The starting design is a 117-residue nanobody modelled against a largely helical face of Ark11_0592, a nucleoid-associated protein from Ichthyocystis.

Target sequence: MKGQLAVLMEQAQQMQENLKNMQDELGSVEVSGEAGEGLVKVVMTCRYTMKSIRIKKRALVDVDVLESLILSAYHDAFKKIEKAVQEKMGALTAGVQLPTDVFKMSL

Starting nanobody: QVQLQESGGGLVQAGGSLRLSCKASGISFTFDLVTWYRQAPGKERELVALITKKGKTLTVDSVKGRFTISRDNVQNTVYLEMNNLKPEDTAVYYCNATDYDLFEYYWGQGTQVTVSS

Here is the predicted structure of the unmutated complex.
Amino acid sequence: MKGQLAVLMEQAQQMQENLKNMQDELGSVEVSGEAGEGLVKVVMTCRYTMKSIRIKKRALVDVDVLESLILSAYHDAFKKIEKAVQEKMGALTAGVQLPTDVFKMSL
Amino acid sequence: QVQLQESGGGLVQAGGSLRLSCKASGISFTFDLVTWYRQAPGKERELVALITKKGKTLTVDSVKGRFTISRDNVQNTVYLEMNNLKPEDTAVYYCNATDYDLFEYYWGQGTQVTVSS
């Protein structure tokens, strides 16, 4: 009993540590989103913090065009963040081992 | 699933005209920003023109005055009118469309435009 419970608690603790480490790593991972072949470029962290925005003067033809380009660049970065987070979560869960024997003993 | 379909490409003589279409099929899809790109063999893809949901446009200098982008919200279609075509306009033309509400953007498969001298 003690050994099987200890294994489950150790695996839960390892998952907690892996999640914390992943969140710290994501805060330092940057992605770049862009629109209009670089007319607007945004840099975001994988914790969804926007670090910078660059706008080429050519994008300044109309406020509606500029706003649309900014939104499109943001959406591009957002999708890249989601992919990076999803890949990190996949790696985290792939490292978790839950013995089925322990599951049977808890029934 | 939303699918973008470009059409209207082909072979044309220099000085001629073509009208490209970009149409979404499938479920409801709002064209918030539609952009035309082109890619000639051995070159990087480049911006040609874009149009917003409100109909505001940007057209690059190399085609300004010759190409006009427009949209028909009833048909949910965006057009690229190409006039006074030159051999250097030869490329595969792609449309890209963004839907802000669905957080999605899509590429078409491209349509070939060939301008002979």

All structures and outcomes here are computed predictions, untested by experiment. Numbering runs sequentially along each chain, without an antibody scheme.

The binder's CDR2 loop covers the target around D64 and V65, while CDR3 follows the same helix from target S68 to K79. In CDR1, L33 rests on target S68. The framework takes part too: Y37 and R45 meet target E37, and L47 lies against target L39. Each variant is built on the current lead, initially this design.

## Variant 1: positions 50 and 100

When it comes to L50→W and Y100→A, predicted binding gets far worse. In the current lead, CDR2's L50 sits against target V65 and L69, while CDR3's Y100 lies on target L71 and H75 and hydrogen-bonds to the backbone of target S68. The variant cannot be placed reliably, so it offers no new contacts to read. Crowding by tryptophan, loss of the tyrosine ring, or both could be responsible.

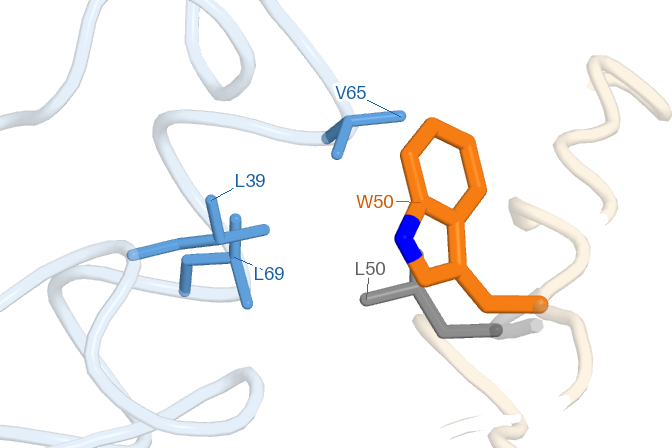
L50→W near target L39, V65 and L69, with the old side chain gray, the new one orange and target residues blue. Each close-up shows one of several predicted models, with close polar atoms joined by dashes; the text counts only contacts that most of the models share.

## Variant 2: positions 56 and 100

With K56→R and Y100→D, the binder likely ranks alongside the current lead. In CDR2, arginine keeps lysine's contacts with target D62 and D64 and adds a salt bridge to the former. The short D100 only grazes target L71 and H75. A gain may offset a loss, or neither may matter much. As with every tie, the current lead stays.

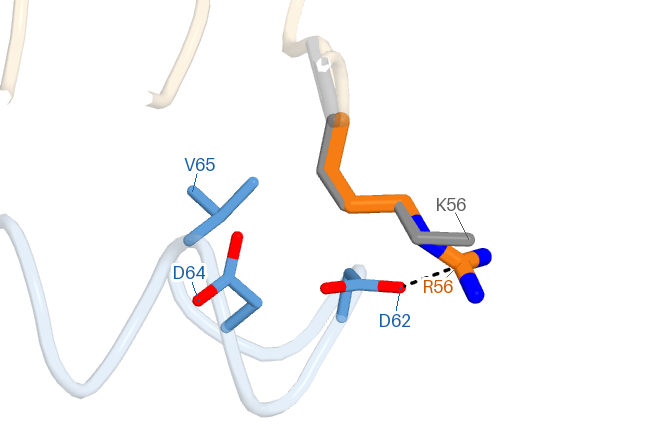
K56→R beside target D62, D64 and V65.

## Variant 3: positions 57 and 103

As for T57→L and F103→I, the binder is predicted to bind about as well as before. Either residue at CDR2 position 57 merely brushes target V61 and V65. In CDR3, isoleucine gives up target Y74 but keeps target H75, F78 and a backbone hydrogen bond with target K79, suggesting that an aromatic ring is optional here.

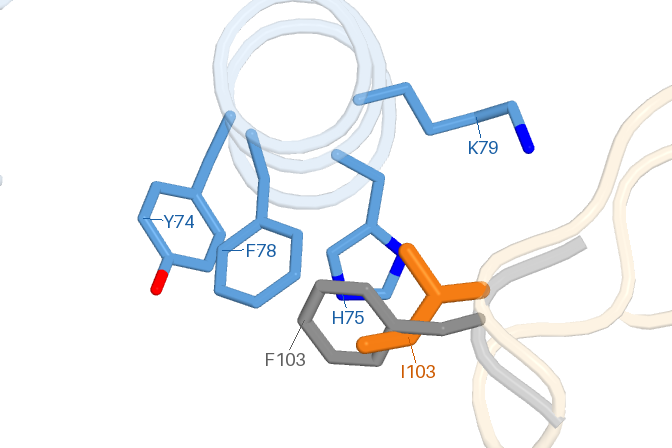
F103→I with target Y74, H75, F78 and K79.

## Variant 4: positions 59 and 105

The predicted outcome for T59→F and Y105→Q, against the current lead, is a wash. CDR2 position 59 loses a faint contact with target R58. In CDR3, Y105 hydrogen-bonds to target D76 and leans on target K79, whereas glutamine only skims target S72 and D76. Tyrosine's contacts seem to contribute little.

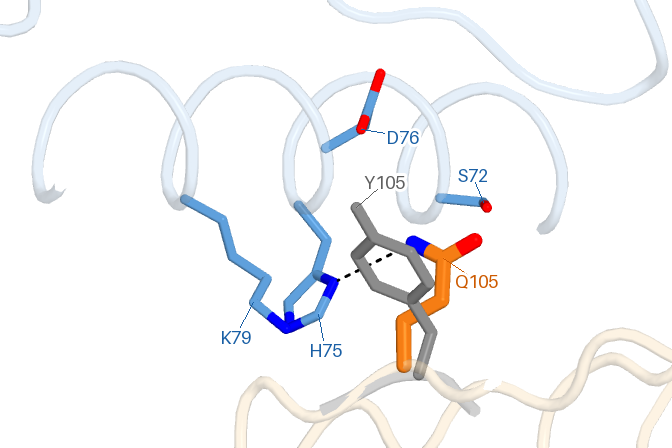
Y105→Q with target S72, H75, D76 and K79.

## Variant 5: positions 50 and 52

With L50→I and T52→L, the binder's modelled hold loosens sharply, and no dependable bound arrangement emerges. In CDR2, T52 nestles against target D64 and V65, hydrogen-bonding to the aspartate. Leucine is larger and has no hydroxyl, while isoleucine at 50 presents a differently branched shape to target V65 and L69. Either could spoil a close fit.

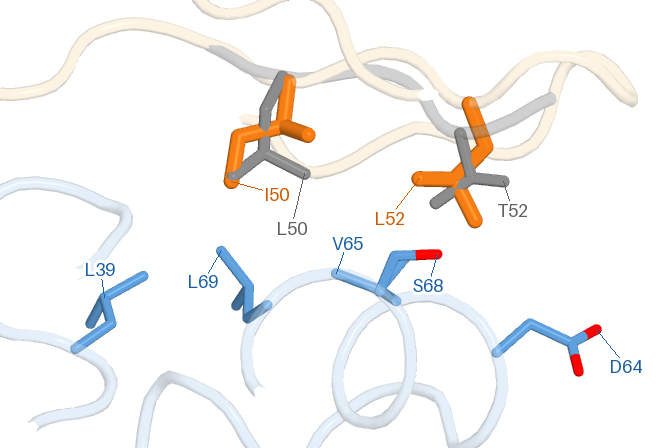
T52→L and L50→I among target L39, D64, V65, S68 and L69.

## Variant 6: positions 100 and 103

Together, Y100→H and F103→M likely make a tighter binder. Histidine keeps the bond to the backbone of target S68, sits against that residue and target L71, and adds a hydrogen bond to target S72. Its compact, polar ring plausibly suits these serines. Flexible methionine loses target Y74 but retains the contacts with target H75, F78 and K79. Neither replacement can be credited alone, and both enter the current lead.

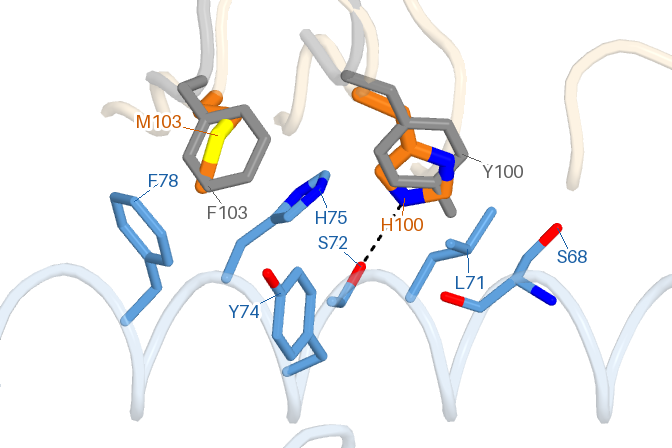
F103→M and Y100→H along target S68, L71, S72, Y74, H75 and F78.

## Variant 7: positions 32 and 98

When it comes to D32→G and T98→D, predicted binding gets better. In CDR3, T98 hardly reaches target S72 and H75, whereas aspartate, a good acceptor, hydrogen-bonds to both. CDR1 position 32 stays marginal to target S68, though glycine removes a charge and frees the backbone. Elsewhere, T52 gains contact with target S68 and Y105 with target H75, while H100 loses its bond to target S68. The new hydrogen bonds are a tempting explanation, but glycine may contribute too. Both replacements are carried forward.

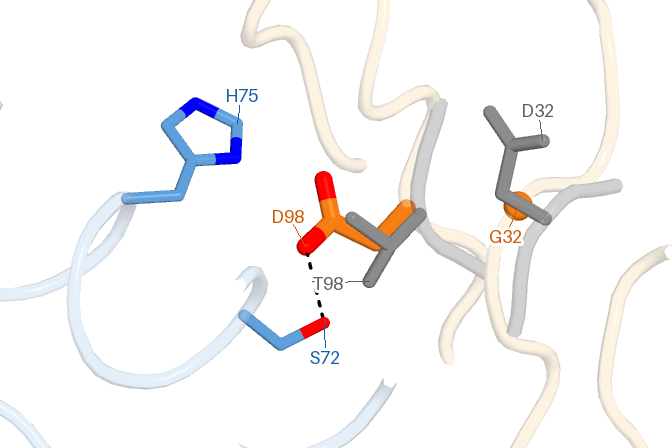
T98→D and D32→G, shown with target S72 and H75.

## Variant 8: positions 52 and 104

With T52→Y and E104→L, the binder likely ranks far below the current lead. Tyrosine loses threonine's hydrogen bond to target D64 and its contact with target V65. In CDR3, leucine cannot reproduce E104's salt bridge to target K79. Nearby contacts shift, and new salt bridges from K56 to target D62 and D64 do not rescue the variant. Either replacement could account for the drop.

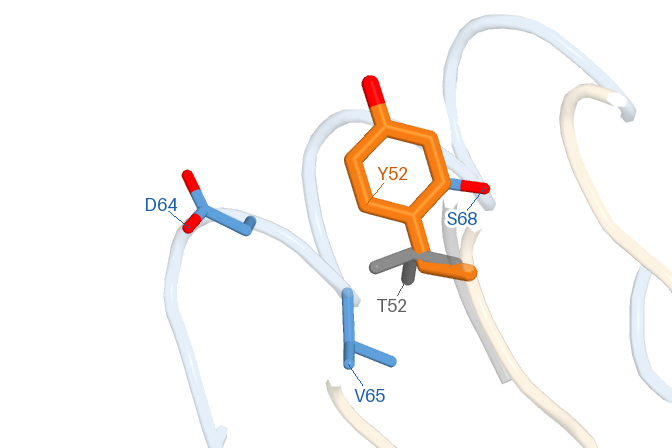
T52→Y beside target D64, V65 and S68.

## Variant 9: position 56

As for K56→S, the binder is expected to bind about as well as before. Lysine lies along target D62 and D64, while serine reaches only the latter and hydrogen-bonds to it. Positive charge appears dispensable here despite the acidic surroundings.

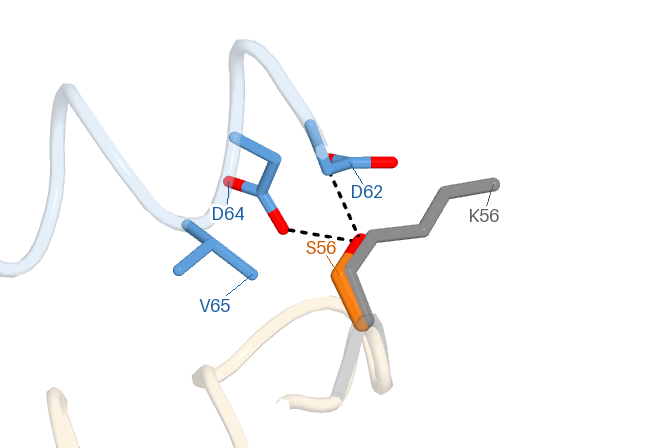
K56→S beside target D62, D64 and V65.

## Variant 10: positions 32 and 33

The computed outcome for G32→R and L33→Q is a loss. Arginine finds no lasting partner. Glutamine trades leucine's packing against target S68 and L69 for hydrogen bonds to target S68 and S72, and binder E46 comes near the like-charged target E37. New hydrogen bonds must repay the cost of shedding water, and these may not make up for the lost nonpolar contact, although arginine could share the blame.

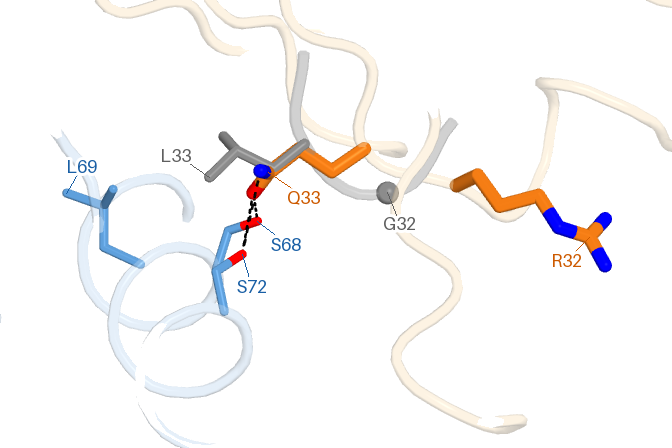
L33→Q and G32→R with target S68, L69 and S72.

## Variant 11: positions 99 and 104

With D99→N and E104→Q, the predicted hold is essentially unchanged. CDR3 position 99 has no stable partner either way. Position 104 exchanges its salt bridge to target K79 for a backbone hydrogen bond with target H75, and M103 loses its backbone bond to target K79. The salt bridge thus looks replaceable, at least with a polar residue there.

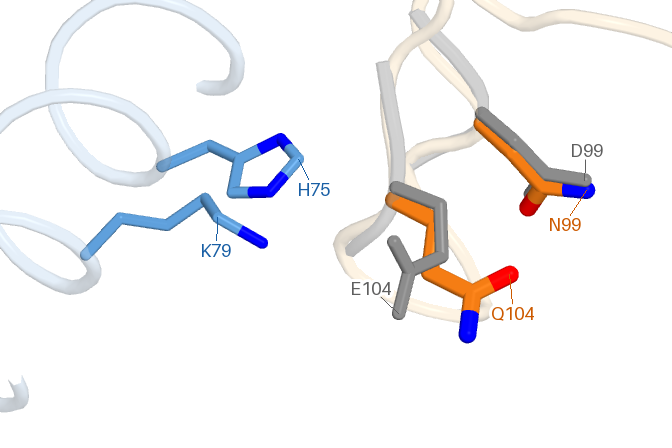
E104→Q and D99→N with target H75 and K79.

## Variant 12: position 105

Y105→R likely makes a tighter binder. In the current lead, tyrosine rests on target H75. Arginine instead forms a salt bridge with target D76 and hydrogen-bonds to the backbone of target E34, on a strand. H100 regains its bond to target S68, though D98 and M103 lose hydrogen bonds. This replacement acts alone, so the gain belongs to it, probably because a long, positive side chain can engage both helix and strand. R105 joins the current lead.

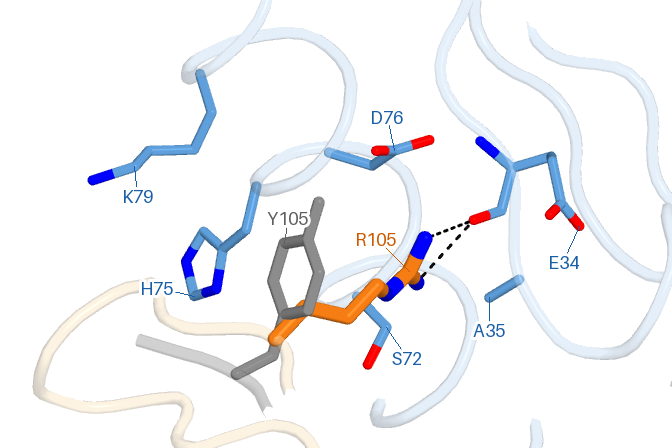
Y105→R among target E34, A35, S72, H75, D76 and K79.

## Variant 13: positions 52 and 58

When it comes to T52→M and L58→W, modelled binding gets worse. Methionine keeps threonine's packing but loses the hydrogen bond to target D64. Tryptophan, also in CDR2, retains target V61 and V65 and reaches target L39, which binder L47 no longer touches. The missing bond or the added bulk may explain the decline.

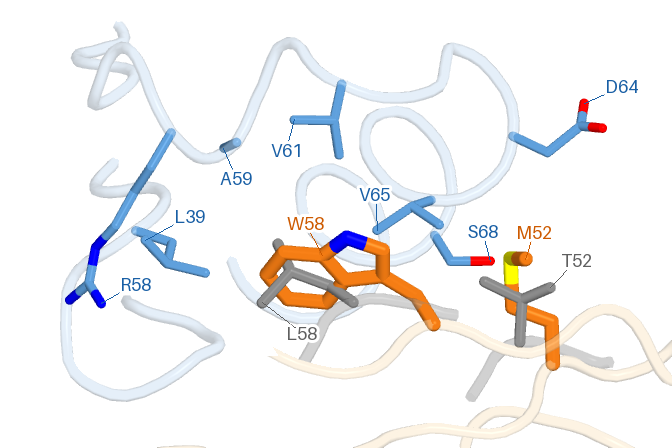
L58→W and T52→M with target L39, R58, A59, V61, D64, V65 and S68.

## Variant 14: positions 54 and 105

With K54→R and R105→E, the binder likely ranks below the current lead. CDR2 position 54 stays against target D64. Glutamate at 105 abandons target E34 and D76 and pairs with target K79, which loses its bridge to binder E104. Charge reversal is the likelier cause, since the new salt bridge merely takes over an existing partner.

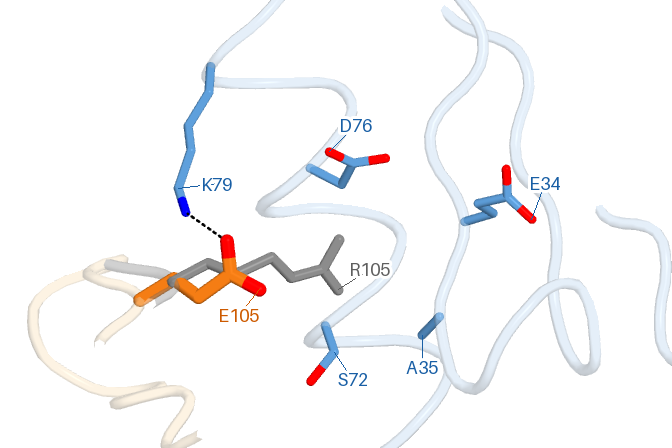
R105→E among target E34, A35, S72, D76 and K79.

## Variant 15: position 105

As for R105→H, the binder ends up binding worse in the prediction. Histidine, shorter and mostly neutral, loses the links to target E34 and D76 and settles on no substitute. H100 also loses its bond to the backbone of target S68. This supports the idea that arginine's reach and charge matter.

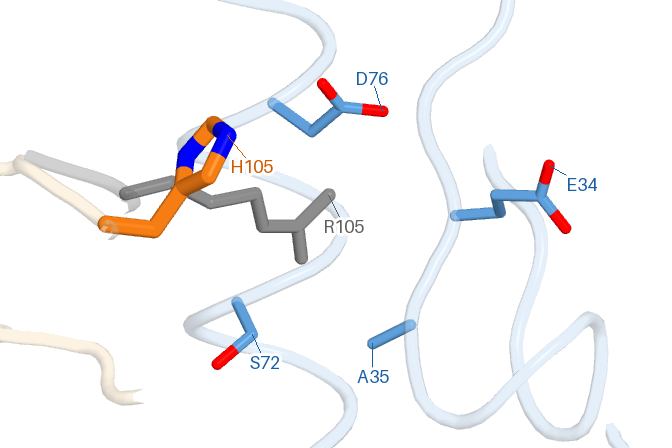
R105→H with target E34, A35, S72 and D76.

## Variant 16: positions 54 and 57

The predicted outcome for K54→R and T57→V is a wash. Arginine lies against target D64 as lysine does, and valine, like threonine, scarcely meets target V61 and V65. This further points to position 105 as the source of the loss in variant 14.

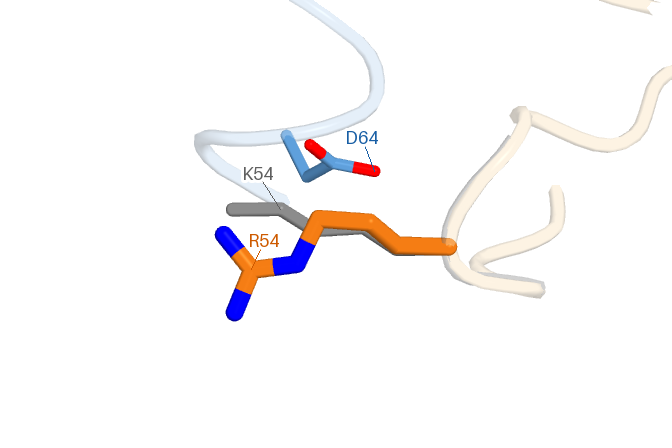
K54→R beside target D64.

## Variant 17: position 54

With K54→H, the computed hold stays about the same. Histidine keeps the contact with target D64 and adds a hydrogen bond to it. The contacts do not explain why that bond brings no benefit.

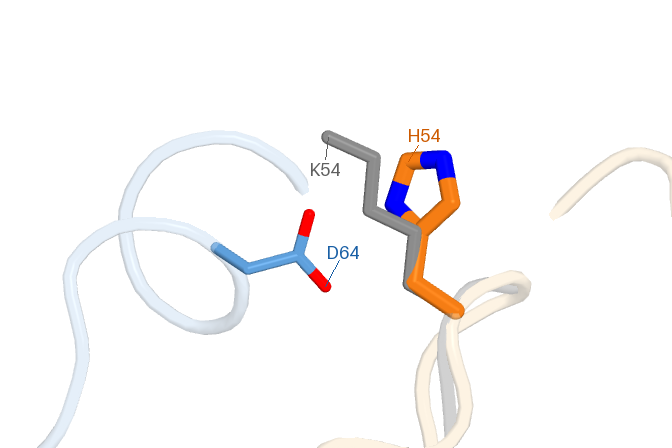
K54→H beside target D64.

## Variant 18: positions 56 and 99

K56→S with D99→S likely makes the binder neither tighter nor looser. S56 again trades contact with target D62 for a hydrogen bond to target D64, and position 99 only grazes target H75 before and after. Neither replacement is kept.

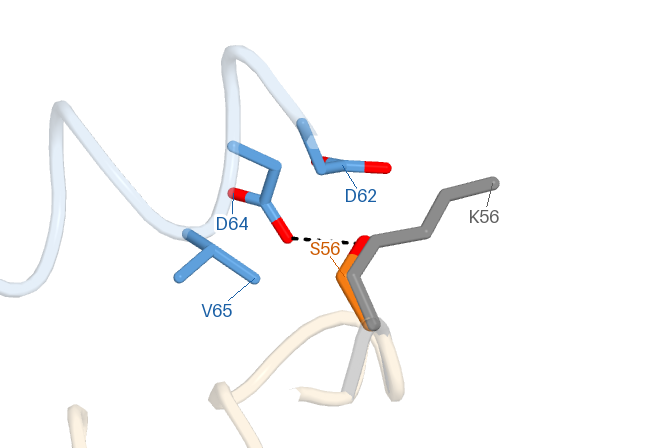
K56→S with target D62, D64 and V65.

## The resulting design

The best design overall is variant 12, which carries D32→G, T98→D, Y100→H, F103→M and Y105→R. It is predicted to bind far better than the starting nanobody, with a confidently modelled interface.

Final sequence: QVQLQESGGGLVQAGGSLRLSCKASGISFTFGLVTWYRQAPGKERELVALITKKGKTLTVDSVKGRFTISRDNVQNTVYLEMNNLKPEDTAVYYCNADDHDLMERYWGQGTQVTVSS

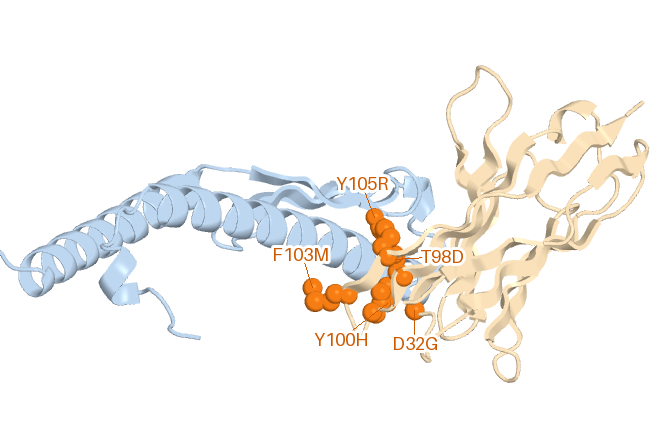
The final complex, with the target pale blue, the binder pale orange and side chains that differ from the start as orange spheres.

## What this target wants

The predictions favor a CDR3 that matches the polar groups along the target helix. The clearest preference is arginine at binder position 105, spanning target D76 and the backbone of target E34; histidine or glutamate there does worse. They also favor compact hydrogen-bonding residues, D98 and H100, around target S72, and a nonpolar residue such as M103 against target H75 and F78. Those replacements, like G32, are supported only in pairs.

Elsewhere, the predictions favor preserving the fit: small, hydroxyl-bearing T52 at target D64, and leucines at binder positions 33, 50 and 58 over target V61, V65 and L69. Framework Y37, R45 and L47 engage the target around E37 and L39, but are never varied. Binder positions 54, 56, 57, 59 and 99 accept replacements without predicted gain, and 104 accepts glutamine in place of glutamate.

The main thing to avoid is enlarging or reshaping binder positions 50 and 52. Every variant that alters either is predicted to bind worse, usually far worse, although each carries two replacements.